Scientist: How does a small helical protein grip a surface where exposed aromatic rings lie among acidic side chains? The rings invite nonpolar cover, but burying a charge without a partner is costly.

The target is an IrrE N-terminal-like domain-containing protein: MSDLYYYDGRESDIKGFYDYEYDVIFINSYLDDIDKKKVLYHEFGHVSQYLENYERLKEKFELQADHNMIHHLLKEYLPTLDYIEDFNVCRFMDTYRLKTICDEQMVVNEFRNLI

The starting minibinder, our first parent sequence, is: SRLKEEAYIAIQAAEMIAEAGKLKKLSDPSISENPELQERFVEEVEKNAPPDATIQEVLKLAKEFFAAQ

Co-folded model of the target and the binder:
């Protein structure tokens, strides 16, 4: 399994990263709990990718990592609802600080896949 | 600078990898007990690395630099 370490990133906007060579996830220790979770799921999405070709495929690999993040966030969020019909895309996106149209499209698509 | 931030993060990451026993070429105290060597690395990155180098690229440089010491 991948190893997980926290680094002191106090003054950095770098939130986390994955080292393919040694299969290690690094997370900025100064992130709040929501951002730590988002970064963990995002970086975990890189674990099965062939990142030695990352420069050539980075847009695709980053979208796949974001999809993995949204999948796991939804899987933990949906059970907190009293009724599945209460799911609101905008409220979910506000909860997890998701802001782009691309994020919204992934949330809608993934919600449909999970129900 | 962005490269300077990345260099300091890369030093921490390399040290954690070495402490986990994954980088045998690093001597155990070579990173954490040598602030002058760390500053040399930071200076070398700022001087020689591409301005848009990613954290992964800077970490690779850290692994190479500290393994050569």
């Amino acid at each position: 399994m991948s190893d997980l370490y926290y680094y002191d990133g106090r003054e950095s906007d770098i939130k986390g990263f994955y080292d393919y060579e040694y299969d290690v996830i690094f997370i900025n220790s100064y992130l709040d709990d929501i951002d730590k979770k988002k970064v963990l799921y995002h970086e975990f999405g890189h674990v099965s990718q062939y990142l030695e070709n990352y420069e050539r495929l980075k847009e695709k690999f980053e979208l796949q990592a974001d999809h993995n993040m949204i999948h796991h966030l939804l899987k933990e969020y949906l059970p907190t609802l009293d009724y599945i019909e209460d799911f609101n895309v905008c409220r979910f996106m506000d909860t997890y600080r998701l802001k782009t149209i691309c994020d919204e499209q992934m949330v809608v698509n993934e919600f449909r896949n999970l129900i | 600078s962005r490269l300077k931030e990345e260099a300091y993060i890369a030093i921490q990451a390399a040290e954690m990898i070495a402490e986990a026993g994954k980088l045998k070429k690093l001597s155990d105290p070579s990173i954490s007990e040598n602030p002058e060597l760390q500053e040399r690395f930071v200076e070398e990155v700022e001087k020689n690395a591409p301005p848009d180098a990613t954290i992964q690229e800077v970490l690779k440089l850290a692994k190479e630099f500290f393994a050569a010491q």

Colleague: Every structure and binding verdict here is computed, not measured. Residues belong to the binder unless I assign them to the target.

Scientist: True or false: aspartate in place of Arg2, with valine in place of Glu5, would favor binding.

Colleague: False; predicted binding is about the same, so the parent sequence stays. Loop position 2 loses its salt bridge to target Asp13, while Val5 in helix 1 removes a negative charge near that aspartate and rests against target Glu11 and Ser12. The effects may cancel, or both may be small.

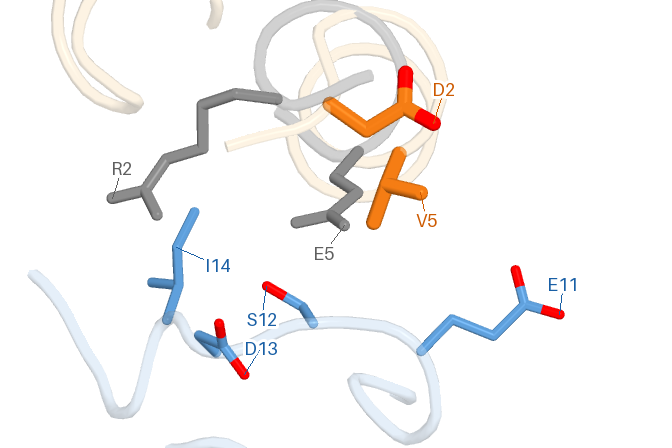
Substitutions to Asp2 and Val5, with old side chains gray, new ones orange, and target Glu11, Ser12, Asp13 and Ile14 blue. Throughout, dashed lines are the polar contacts of just the one model drawn; some don't hold up in repeat predictions, and the text doesn't count them.

Scientist: Say we put arginine in place of Ile9 and leucine in place of Glu57. Gain, loss, or no real change?

Colleague: A large predicted loss, with no reliable bound arrangement. Ile9 in helix 1 covers target Tyr7, Ile14 and Phe17, where a charge plausibly fits badly. Glu57 in helix 3 merely lies near target Glu55, though this round cannot separate the substitutions.

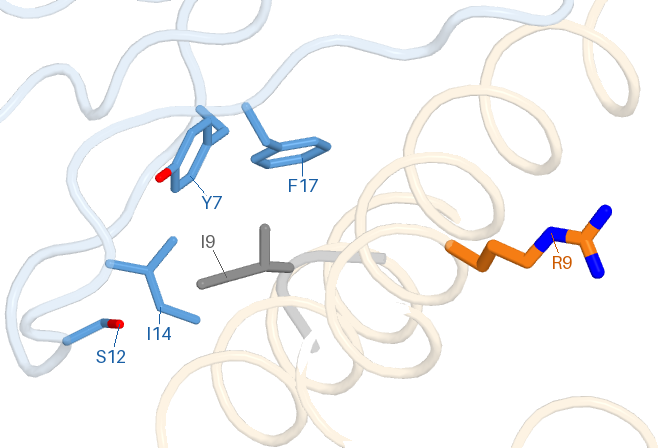
Arginine in place of Ile9, overlaid on the parent pose beside target Tyr7, Ile14 and Phe17.

Scientist: Does binding survive leucine in place of Ile17 and arginine in place of Glu57?

Colleague: Yes, and it is predicted to improve, making this the parent sequence. Leu17 in helix 1 keeps contact with target Tyr22 and Phe26 and also reaches target Val24. Arg57 finds no lasting partner but removes a like charge near target Glu55. Better packing, less repulsion or both could be responsible.

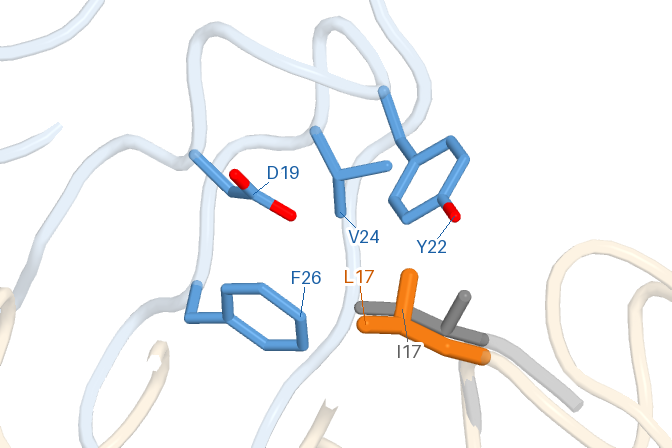
Leucine in place of Ile17, with target Tyr22, Val24 and Phe26.

Scientist: Characterise the effect of aspartate in place of Gln12 and arginine in place of Gln56.

Colleague: Strongly unfavorable, as modelled. Gln12 in helix 1 lies against target Tyr7 and hydrogen-bonds to the backbone of target Asp8. The shorter, acidic Asp12 hardly reaches that residue. In helix 3, Gln56 only grazes the target and Arg56 holds nothing steadily. Arg2 also loses its salt bridge.

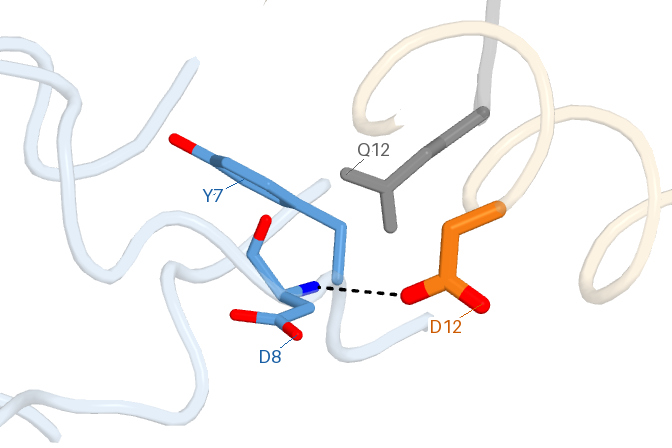
Aspartate in place of Gln12, with target Tyr7 and Asp8.

Scientist: True or false: lysine in place of Ala13, with alanine in place of Lys63, would favor binding.

Colleague: False; predicted binding falls sharply, and the binder's placement becomes uncertain. Ala13 in helix 1 sits against target Phe17 and Phe26, probably leaving little room for lysine. In helix 3, alanine cannot reproduce Lys63's salt bridges to target Asp19 and Glu21.

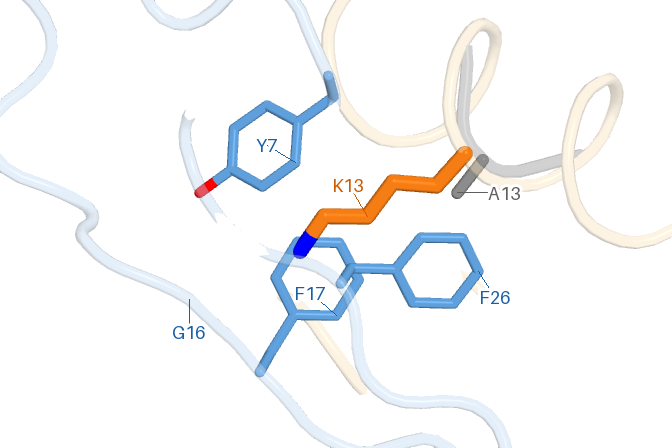
Lysine in place of Ala13, overlaid on the parent pose near target Phe17 and Phe26.

Scientist: Suppose we put glutamine in place of Ala13 and arginine in place of Lys22. Gain, loss, or neither?

Colleague: A large computed loss, without a dependable pose. Glutamine may crowd those same phenylalanines. Loop residue Lys22 pairs with target Asp3 and lies along target Tyr22 and Val24; arginine keeps the charge but changes the shape, so either substitution could matter.

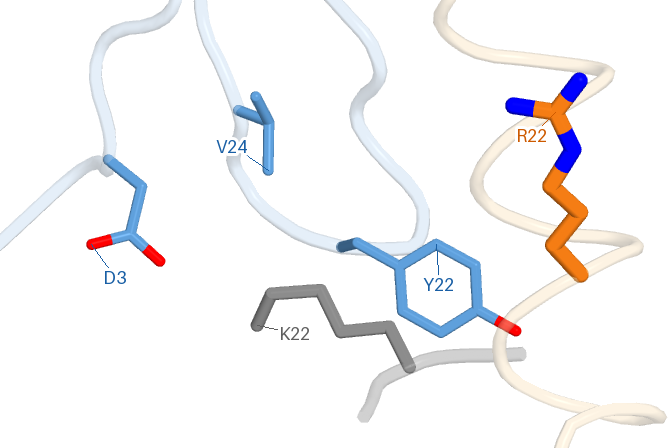
Arginine in place of Lys22, overlaid on the parent pose beside target Asp3, Tyr22 and Val24.

Scientist: Does binding stay intact with glutamate in place of Arg2 and leucine in place of Ala13?

Colleague: No, it is predicted to weaken greatly, and no convincing complex emerges. Glu2 puts an acid where arginine pairs with target Asp13, but the earlier Asp2 variant tolerates that. Suspicion falls on Leu13, which is nonpolar yet perhaps too bulky.

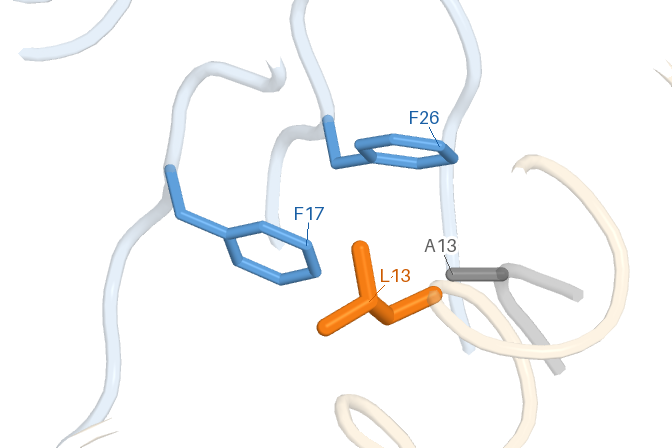
Leucine in place of Ala13, overlaid on the parent pose against target Phe17 and Phe26.

Scientist: What is the effect of glutamine in place of Met16 and serine in place of Thr54?

Colleague: Very unfavorable in the prediction, with docking unresolved. Met16 in helix 1 spans target Tyr5, Tyr6, Tyr7 and Phe26, whereas loop residue Thr54 only brushes the target. A polar amide is probably poorer cover for those rings.

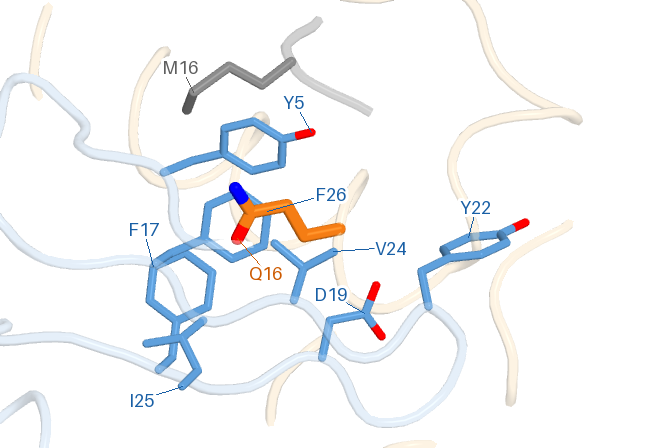
Glutamine in place of Met16, overlaid on the parent pose near target Tyr5, Val24 and Phe26.

Scientist: True or false: glutamine in place of Glu6, with threonine in place of Ile9, would favor binding.

Colleague: False; expected binding is far worse, with no trustworthy pose. Both original helix 1 residues touch target Ile14. Threonine is branched like isoleucine but smaller and polar, so it may cover target Tyr7 and Phe17 less well.

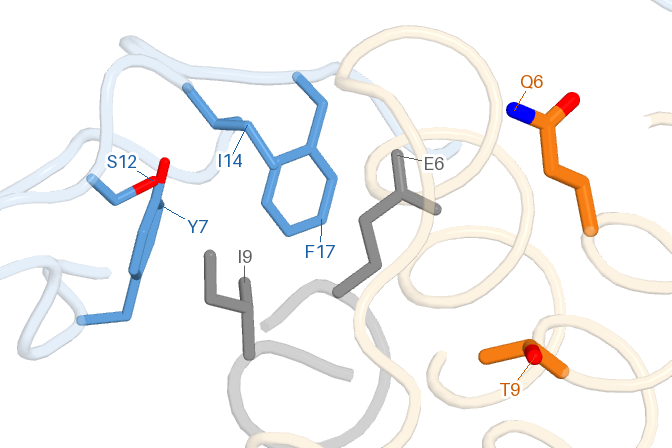
Substitutions to Gln6 and Thr9, overlaid on the parent pose with target Tyr7, Ile14 and Phe17.

Scientist: Say we put histidine in place of Leu23 and tyrosine in place of Lys63. Gain, loss, or no change?

Colleague: A heavy predicted loss, leaving the binder without a clear position. Loop residue Leu23 and Lys63 both contact target Tyr22. Histidine is more polar than leucine, and tyrosine offers no positive charge to target Asp19 and Glu21; either could hurt.

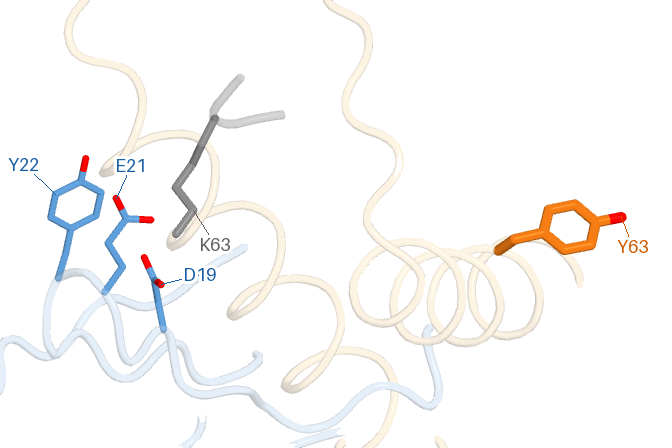
Tyrosine in place of Lys63, overlaid on the parent pose beside target Asp19, Glu21 and Tyr22.

Scientist: Does binding survive arginine in place of Glu5 and glycine in place of Ala20?

Colleague: No, modelled binding weakens severely and the pose is uncertain. The contacts explain little: Glu5 hydrogen-bonds to target Ser12 but is replaceable by valine in the first round, and Ala20 scarcely meets target Tyr5. Glycine might destabilize helix 1.

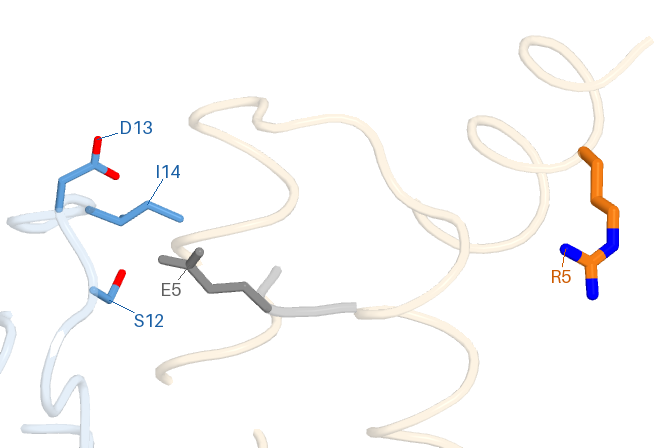
Arginine in place of Glu5, overlaid on the parent pose near target Ser12, Asp13 and Ile14.

Scientist: Characterise isoleucine in place of Glu6 together with methionine in place of Lys22.

Colleague: Unfavorable: predicted binding suffers greatly, with no settled arrangement. Methionine resembles lysine's nonpolar stem but cannot form its salt bridge to target Asp3. Isoleucine also changes the side chain facing target Ile14, so the cause remains open.

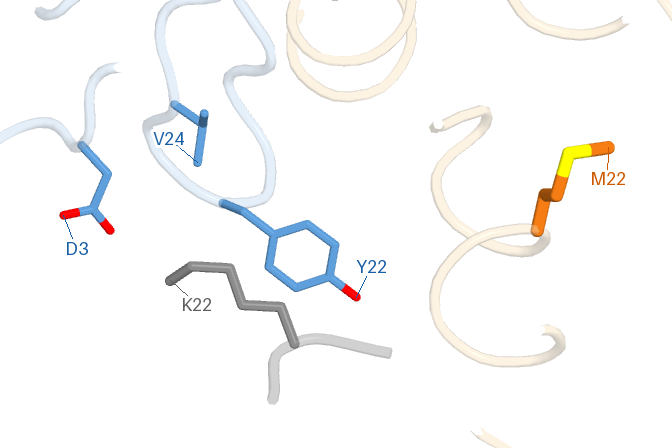
Methionine in place of Lys22, overlaid on the parent pose with target Asp3, Tyr22 and Val24.

Scientist: True or false: lysine in place of Gln12, with valine in place of Leu17, would favor binding.

Colleague: False; computed binding drops steeply, without a credible pose. Lysine removes the amide that bonds to the backbone of target Asp8, and the shorter valine may fall short of target Tyr22, Val24 and Phe26.

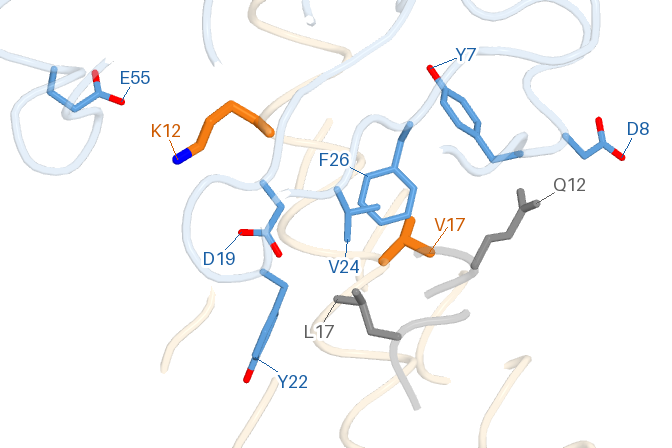
Substitutions to Lys12 and Val17, overlaid on the parent pose with target Tyr7, Asp8, Tyr22, Val24 and Phe26.

Scientist: Suppose we put asparagine in place of Arg2 and tyrosine in place of Met16. Gain, loss, or neither?

Colleague: A predicted gain, and this becomes the parent sequence. Tyr16 gives up target Tyr6 and Tyr7, keeps target Tyr5 and Phe26, adds target Val24 and hydrogen-bonds to target Asp3. A ring with a polar tip seems suited to this mixed surface. Asn2 loses arginine's contacts, but Ser1 now engages target Asp13 and Ile14, while Glu5 releases target Ser12. Neither substitution can take sole credit.

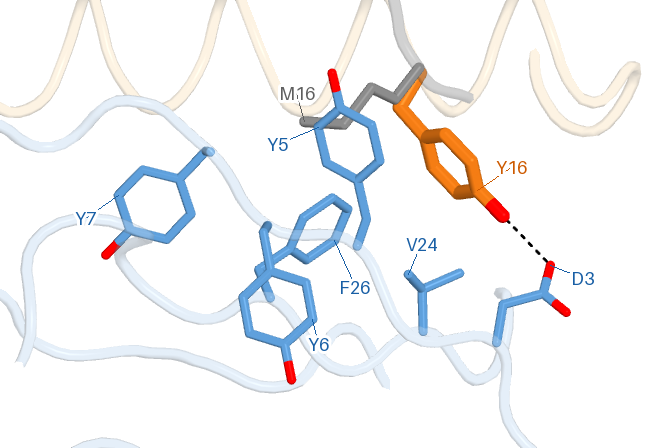
Tyrosine in place of Met16, with target Asp3, Tyr5, Val24 and Phe26.

Scientist: Does binding stay intact with arginine in place of Ile9 and leucine in place of Lys22?

Colleague: No, it is predicted to be far weaker, with no reliable placement. Arginine again brings charge to target Tyr7, Ile14 and Phe17, while leucine cannot pair with target Asp3. Both plausibly contribute.

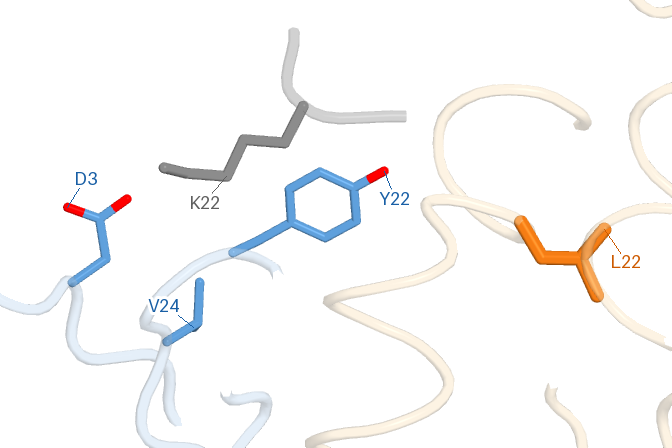
Leucine in place of Lys22, overlaid on the parent pose beside target Asp3, Tyr22 and Val24.

Scientist: Characterise the effect of tyrosine in place of Glu6 and aspartate in place of Gln12.

Colleague: Strongly unfavorable for modelled binding. Tyr6 still touches target Ile14, and Asp12 keeps a hydrogen bond to the backbone of target Asp8 but loses the packing against that residue and target Tyr7. Ser1's new contacts and Tyr16's hydrogen bond also disappear. Both Asp12 variants fare badly, suggesting that glutamine's length and neutrality matter.

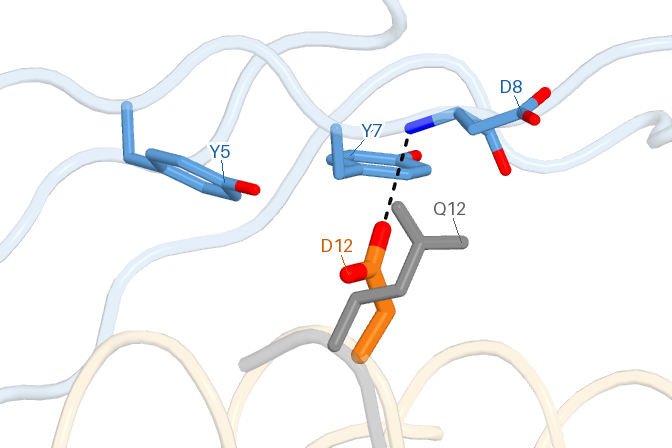
Aspartate in place of Gln12, with target Tyr5, Tyr7 and Asp8.

Scientist: Which design comes out best overall?

Colleague: The one carrying Asn2, Tyr16, Leu17 and Arg57, predicted to bind better than the start: SNLKEEAYIAIQAAEYLAEAGKLKKLSDPSISENPELQERFVEEVEKNAPPDATIQRVLKLAKEFFAAQ

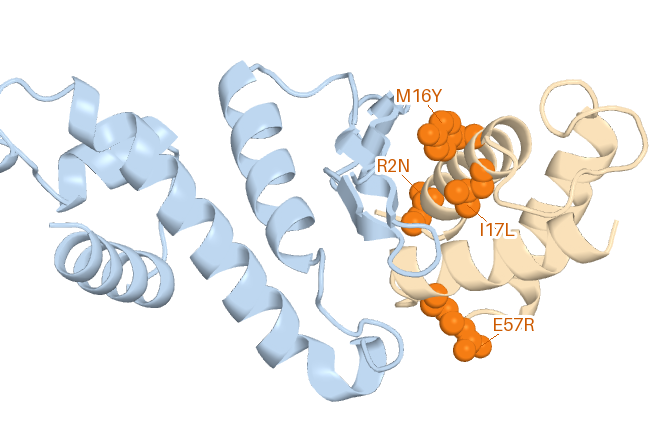
The final complex, with the target pale blue, the binder pale orange and side chains that differ from the start as orange spheres.

Scientist: So what does this target want from a binder?

Colleague: The predictions favor a helix that fits closely over the target's aromatic strands: nonpolar Ile9, small Ala13, Leu17 against target Tyr22 and Phe26, and Tyr16 combining packing with a hydrogen bond. Around that core, they favor neutral Gln12 at the backbone of target Asp8, Lys22 paired with target Asp3, and Lys63 paired with target Asp19 and Glu21. Removing the acid at position 57 may help, and Arg2's salt bridge looks dispensable.

Because the substitutions come in pairs, each preference is an inference. With that caution, the predictions argue against polarity at position 9, charge at 12, bulk at 13, glutamine at 16, a shorter side chain at 17, glycine within helix 1, and replacing Lys22 or Lys63.